Interviewer: The target is a DUF2528 family protein from Undibacterium.

Target sequence: MSNIKKYKVTYDLFDLYVEIDHEVMTDEKLHEINNFWGNATYRFKSQNKGDITATVLKLLASEVFRQSVTSWNPIDQFEWGKGKGIEGWPSMDGSDGIKITHVDELFFDADEMTIEIVD

Starting minibinder sequence: SRARRKARILIRLVREALERGEANPEIVQAYIDNFYRLAEENRGNSPLYYLFRESGEELEELLRRYLEANQ

Predicted starting complex, target first:
């Protein structure tokens, strides 16, 4: 009935966590997302070796981190009402079988710093 | 270093958003302010101080040029 898989997508040092219910967000629907953007075949076949899920997840990570410099709540931008939706993308609240569960912030945290004593 | 790499990624994302006309200047200013705050917190650590100071200055210059070009 459901086929939920959890993914971590790493955009360099920034992580995005996504759940996909593959019974709802089918390969056909994933292809529709990829095909909205130019170079779909190159991304699917050449960059991702025929893995449509990886293809779409990488596109999603790019979109989310782009939204992080344009809006205070990048995930909300995918939702009509909280934002205005993002062309070519479904809702990310899980209703269409794909859900963003966490995105790293681009703000720096002092806890990521280390101090070394050098002579 | 990890901090230097993360700063470069953030600056690249901001530059690209500004080039597309899609950045929110208030959010870019918040990133600038965060860098300057971190610089001040690290005055006793010269490499981190300069990393954060220069990163804030680079973002500030990108934003300034954008605002001047787009009025």
């Amino acid at each position: 009935m459901s086929n939920i898989k959890k993914y971590k997508v790493t955009y360099d040092l920034f992580d995005l966590y996504v759940e996909i219910d593959h019974e709802v967000m089918t390969d056909e629907k994933l292809h529709e997302i990829n095909n909205f953007w130019g170079n779909a075949t190159y991304r699917f076949k050449s960059q991702n070796k025929g893995d449509i899920t990886a293809t779409v997840l990488k596109l999603l990570a790019s979109e989310v981190f782009r939204q992080s410099v344009t809006s205070w709540n990048p995930i909300d931008q995918f939702e009509w009402g909280k934002g205005k939706g993002i062309e070519g993308w479904p809702s990310m609240d899980g209703s269409d079988g794909i859900k963003i569960t966490h995105v790293d912030e681009l703000f720096f945290d002092a806890d990521e710093m280390t101090i070394e004593i050098v002579d | 270093s990890r901090a230097r790499r993360k700063a470069r990624i953030l600056i690249r994302l901001v530059r690209e958003a500004l080039e597309r006309g899609e950045a929110n200047p208030e959010i870019v200013q918040a990133y600038i302010d965060n860098f300057y705050r971190l610089a001040e917190e690290n005055r006793g650590n010269s490499p981190l101080y300069y990393l954060f100071r220069e990163s804030g200055e680079e973002l500030e210059e990108l934003l300034r040029r954008y605002l001047e070009a787009n009025q």

Designer: All structures and outcomes here are computational predictions, with no experimental check.

Interviewer: Does N to T at binder position 24 favour binding or disfavour it?

Designer: It favours predicted binding and becomes the baseline. In this loop, N24 rests against target T70. Threonine keeps that contact and adds a hydrogen bond to T70's backbone, which may steady the loop.

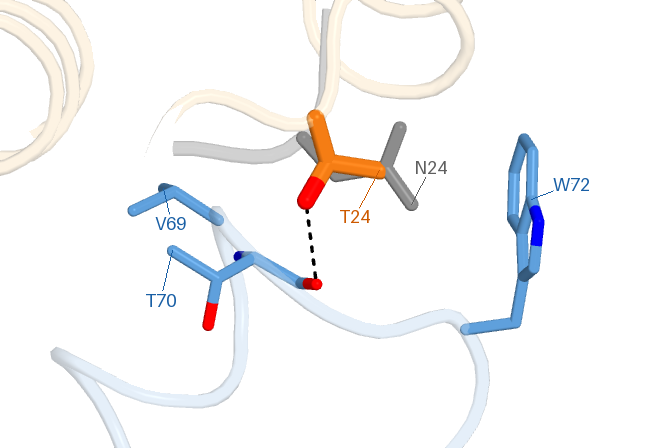
N to T at position 24 near target V69, T70 and W72, with the old side chain gray, the new one orange and target residues blue. In every panel, a dashed line is a polar contact in that particular model; the discussion ignores those that don't recur across predictions.

Interviewer: Is binding worse or better with N to H at position 34?

Designer: Far worse, by prediction. N34, in helix 2, touches target F107 and hydrogen-bonds to the backbone of F108. With histidine, no reliable complex emerges, so the cause is unclear.

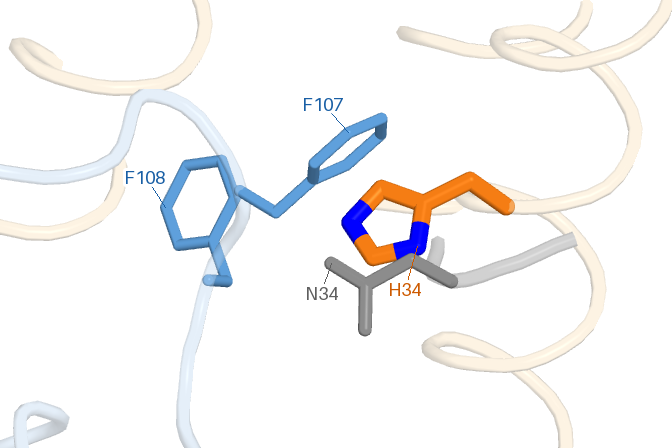
N to H at position 34, beside target F107 and F108.

Interviewer: Is Y to S at position 31 affinity-enhancing, affinity-reducing or neutral?

Designer: Strongly affinity-reducing in the model. Y31 reaches from helix 2 to target V69, L106 and F107, and hydrogen-bonds to the backbone of S68. Serine is probably too short for either job, and the binder finds no dependable placement.

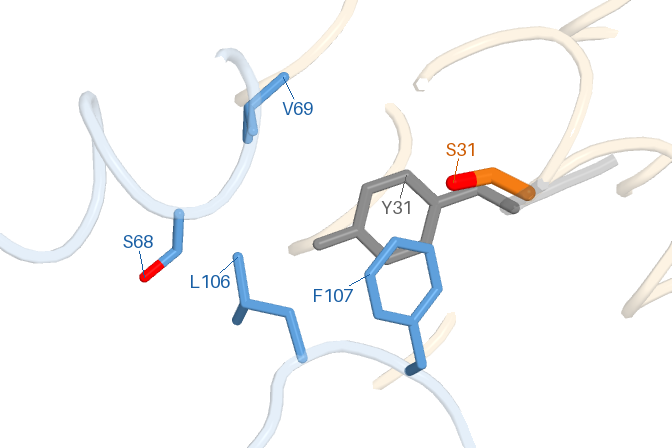
Y to S at position 31, with target S68, V69, L106 and F107.

Interviewer: How does predicted affinity change with N to H at position 34, G to A at 56 and L to R at 62?

Designer: It falls sharply, leaving the binding arrangement uncertain. G56 and L62, in helix 3, have no lasting target contact. H34 alone already does comparable harm, so this says little about the other edits.

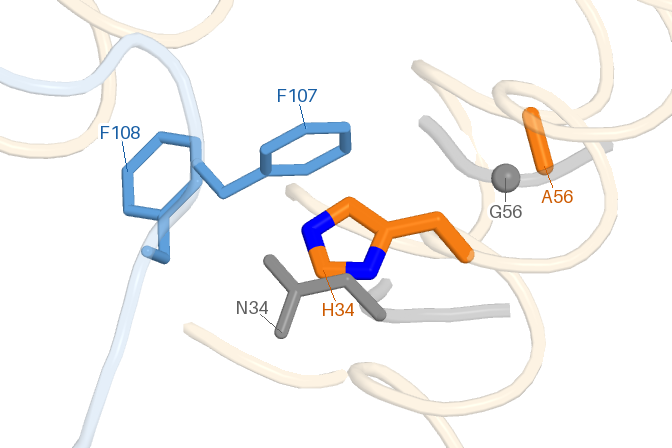
N to H at position 34 and G to A at 56, shown with target F107 and F108.

Interviewer: Take R to K at position 5, V to W at 14 and N to Y at 42. Enhancing, neutral or detrimental?

Designer: Detrimental to predicted affinity. In helix 1, K5 preserves the salt bridge to target D12, while W14 meets target R66 instead of V69. Y42 only grazes the target. The binder shifts, and its L10 and L13 lose target L106 and V69 respectively. Tryptophan's bulk could be responsible, but no edit is isolated.

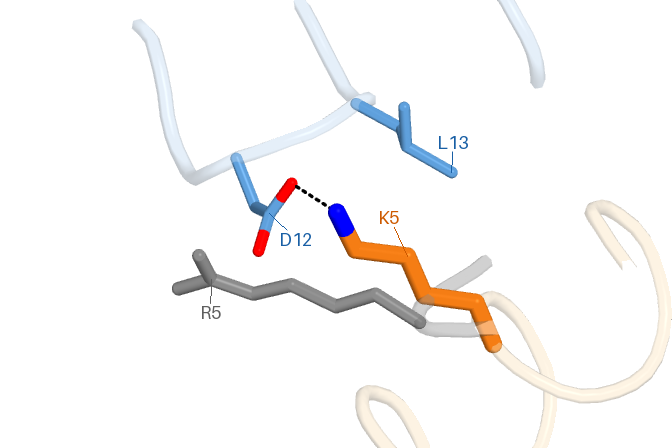
R to K at position 5, near target D12 and L13.

Interviewer: Does N to H at position 42 lose or gain affinity against the baseline?

Designer: Neither, as predicted, so the baseline stays. This helix 2 residue goes from brushing target M113 to resting against it, apparently to little benefit.

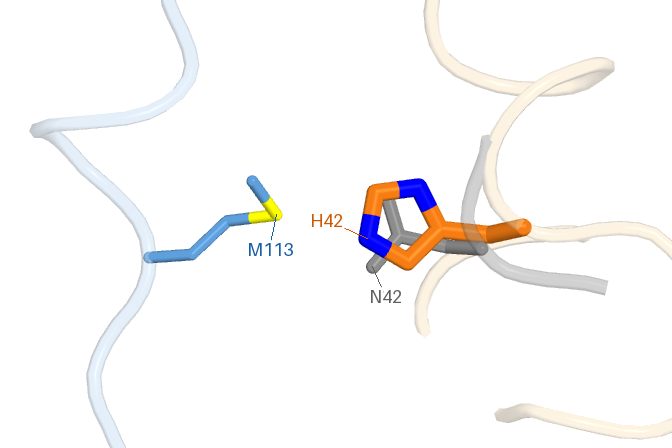
N to H at position 42, beside target M113.

Interviewer: Do K to N at position 6, R to L at 12 and N to Y at 34 favour binding?

Designer: They strongly disfavour predicted binding, and no trustworthy complex forms. Binder K6 normally lies along target L13, F14 and F108 and pairs with E112; asparagine lacks its reach and charge. Binder R12 only skims target Y11, and Y34 adds bulk beside target F107. Any of these edits could contribute.

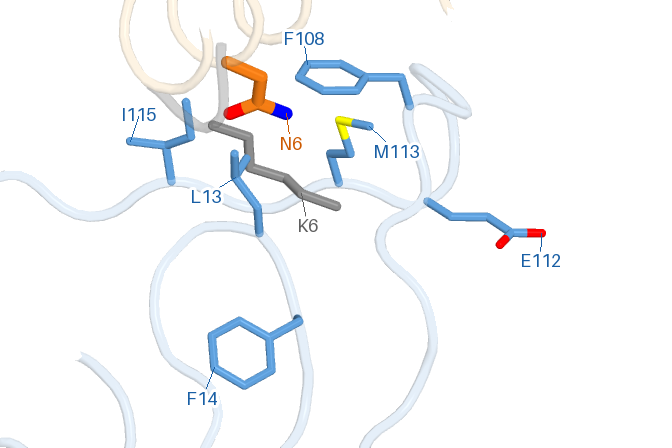
K to N at position 6, with target L13, F14, F108, E112, M113 and I115.

Interviewer: Is binding worse or better with I to T at position 9, V to T at 28 and E to A at 54?

Designer: Far better in the prediction, and all three enter the baseline. Like isoleucine, T9 in helix 1 touches target D12 and F14, but it also meets Y11 and hydrogen-bonds to D12. Binder R12 takes over the D12 salt bridge from R5, and K6 loses its bridge to target E112. A small hydroxyl side chain plausibly suits the acidic D12. Positions 28 and 54 make no stable target contact, though they may help indirectly.

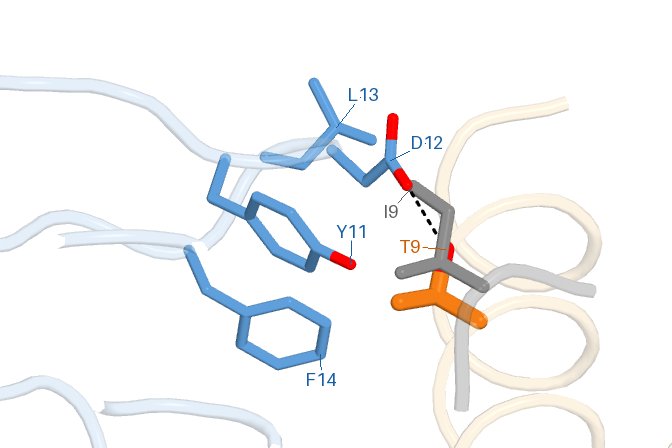
I to T at position 9, among target Y11, D12, L13 and F14.

Interviewer: Would you class N to T at position 34 as affinity-enhancing, affinity-reducing or neutral?

Designer: Strongly affinity-reducing, as modelled. Threonine still touches target F107, but binder A30 loses that ring, and T9 loses target Y11 and its hydrogen bond to D12. Threonine's branching close to the helix backbone may disturb the wider fit.

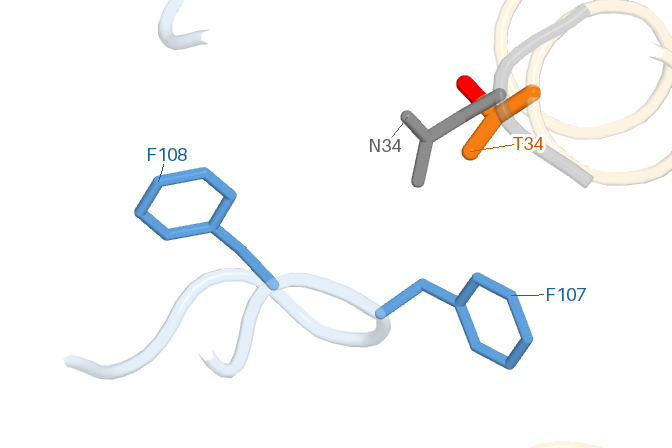
N to T at position 34, near target F107 and F108.

Interviewer: What happens to predicted affinity with E to G at position 22?

Designer: It drops steeply, and the binder's placement becomes unreliable. E22 hardly reaches target T70, so contacts don't explain this. Glycine may make the loop too flexible.

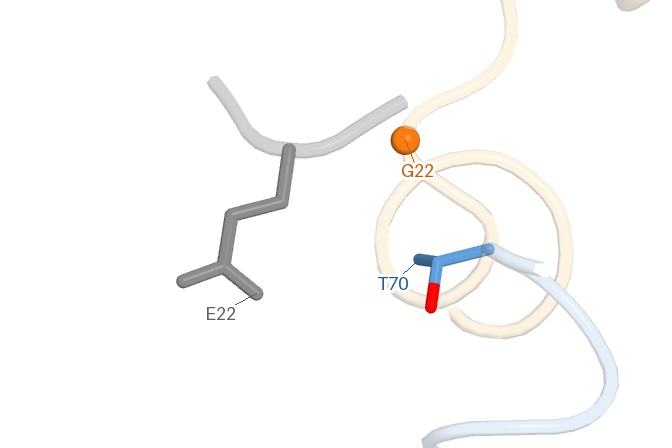
E to G at position 22, overlaid on the baseline's pose near target T70.

Interviewer: On the current baseline, is N to H at position 34 enhancing, neutral or detrimental?

Designer: Enhancing for predicted affinity, and it is carried forward. Here N34 touches target F107 but no longer hydrogen-bonds to F108's backbone. Histidine keeps the contact and restores the bond, while binder L13 regains target L106. The same edit was very harmful before, so its value evidently depends on the changes at positions 9, 28 or 54.

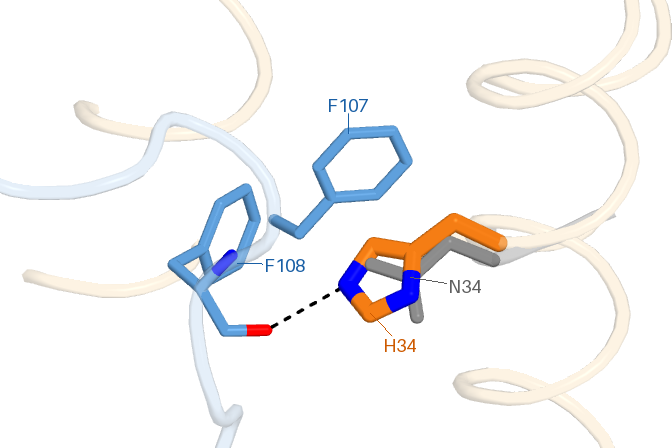
N to H at position 34, alongside target F107 and F108.

Interviewer: Does L to F at position 38 lose or gain affinity?

Designer: It loses a great deal of predicted affinity. L38, in helix 2, sits against target F108. Phenylalanine yields no credible complex, perhaps because a larger, rigid ring cannot fit there.

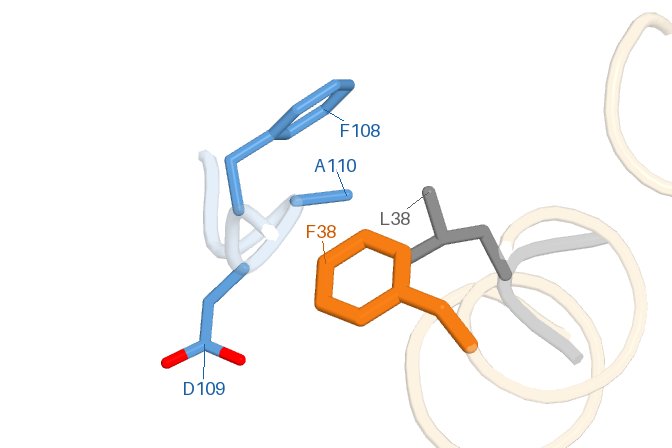
L to F at position 38, superimposed on the baseline's pose with target F108, D109 and A110.

Interviewer: Do T to I at position 9, H to Q at 34 and E to I at 58 favour binding or disfavour it?

Designer: They heavily disfavour it in the model. I9 gives up target Y11 and the hydrogen bond to D12, and binder R12 loses its salt bridge there. Q34 keeps target F107 but drops the bond to F108. Position 58 stays off the interface. This fits a role for those polar contacts without singling out an edit.

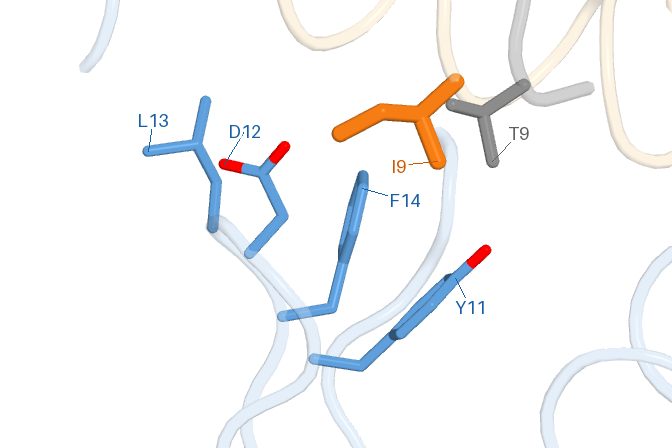
T to I at position 9, with target Y11, D12, L13 and F14.

Interviewer: Is binding worse or better with F to Y at position 35?

Designer: Predicted binding is worse. Either ring contacts target F108 from helix 2, but with tyrosine, binder L13 loses target L106. The added hydroxyl gains no hydrogen bond to the target and may be awkward in this hydrophobic patch.

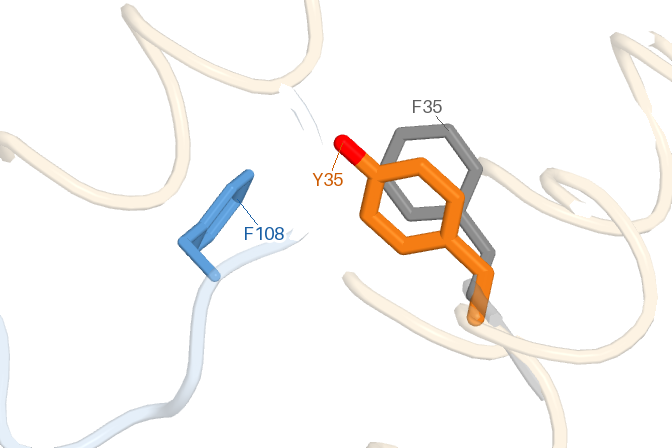
F to Y at position 35, beside target F108.

Interviewer: How would you classify the variant with H to Q at position 34, F to Y at 52 and A to R at 54?

Designer: Strongly affinity-reducing, by prediction. Q34 hydrogen-bonds to the backbone of target L106 and F108, but Y52, in helix 3, loses phenylalanine's contacts with target F108 and A110. Binder F35 also loses F108, and position 54 remains off the interface. Extra hydrogen bonding seems not to offset lost hydrophobic contact, though the edits cannot be separated.

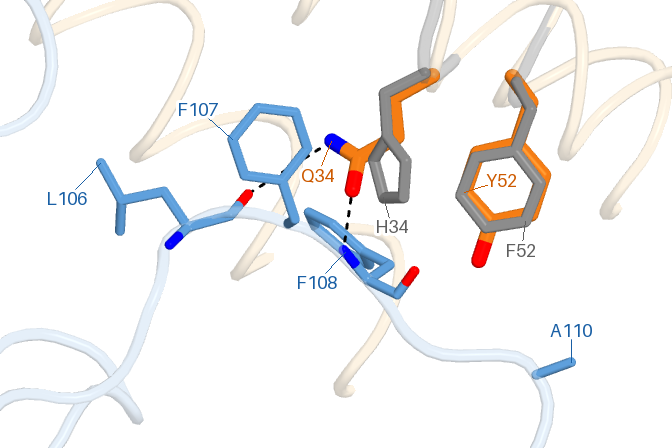
H to Q at position 34 and F to Y at 52, with target L106, F107, F108 and A110.

Interviewer: How does predicted affinity respond to F to K at position 52?

Designer: It falls a long way, with no convincing bound structure. A charged, flexible lysine probably cannot replace the nonpolar ring against target F108 and A110.

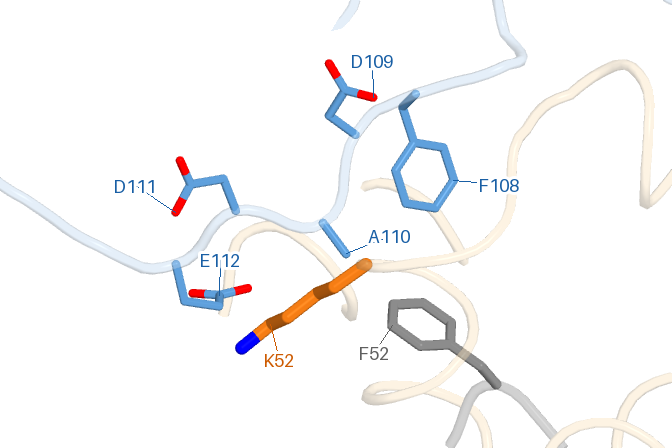
F to K at position 52, laid over the baseline's pose near target F108, D109, A110, D111 and E112.

Interviewer: Are K to M at position 6, L to M at 10 and E to G at 22 enhancing, neutral or detrimental?

Designer: Highly detrimental to predicted affinity. M6 retains target L13, F14 and F108, M10 retains L106, and G22 still just brushes T70. However, binder F35 loses target F108, and F52 loses A110. G22 alone was very damaging earlier, so the methionines may not be to blame.

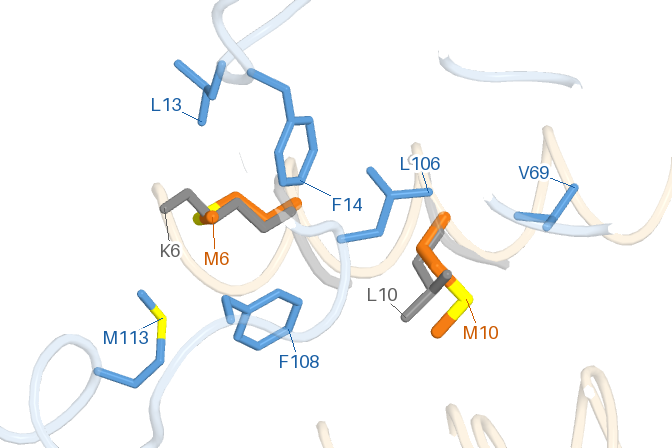
K to M at position 6 and L to M at 10, with target L13, F14, V69, L106, F108 and M113.

Interviewer: Which design is best overall?

Designer: The baseline carrying T9, T24, T28, H34 and A54, which is predicted to bind far better than the starting design.

Final sequence: SRARRKARTLIRLVREALERGEATPEITQAYIDHFYRLAEENRGNSPLYYLFRASGEELEELLRRYLEANQ

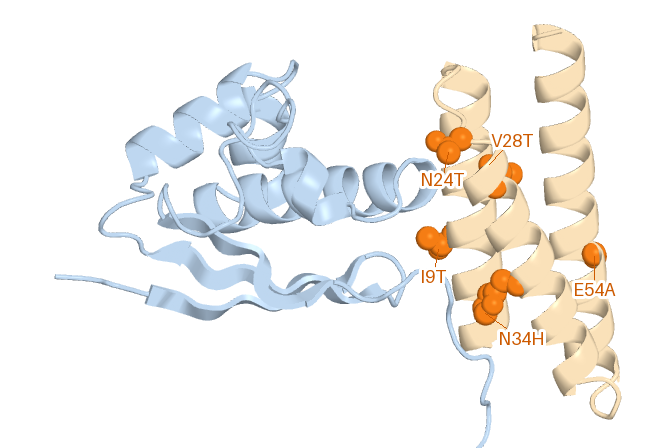
The final complex, with the target pale blue, the binder pale orange and side chains that differ from the start as orange spheres.

Interviewer: What does this target want from a binder?

Designer: The predictions favour hydrophobic cover for target V69, W72 and L106 to F108, supported by well-placed hydrogen bonds. Binder Y31 supplies both. F35, L38 and F52 gather around target F108, while binder L10, L13, V14, I27 and A30 cover the rest, and K6 lies along target L13 and F14.

Among polar side chains, they favour T24 for the backbone of target T70 and, less certainly, T9 and R12 for target D12. H34 suits the backbone of target F108, but only with the edits at 9, 28 and 54 in place.

They argue against a small residue at binder position 31, threonine at 34, a ring at 38, added polarity at 35 or 52, and glycine at 22.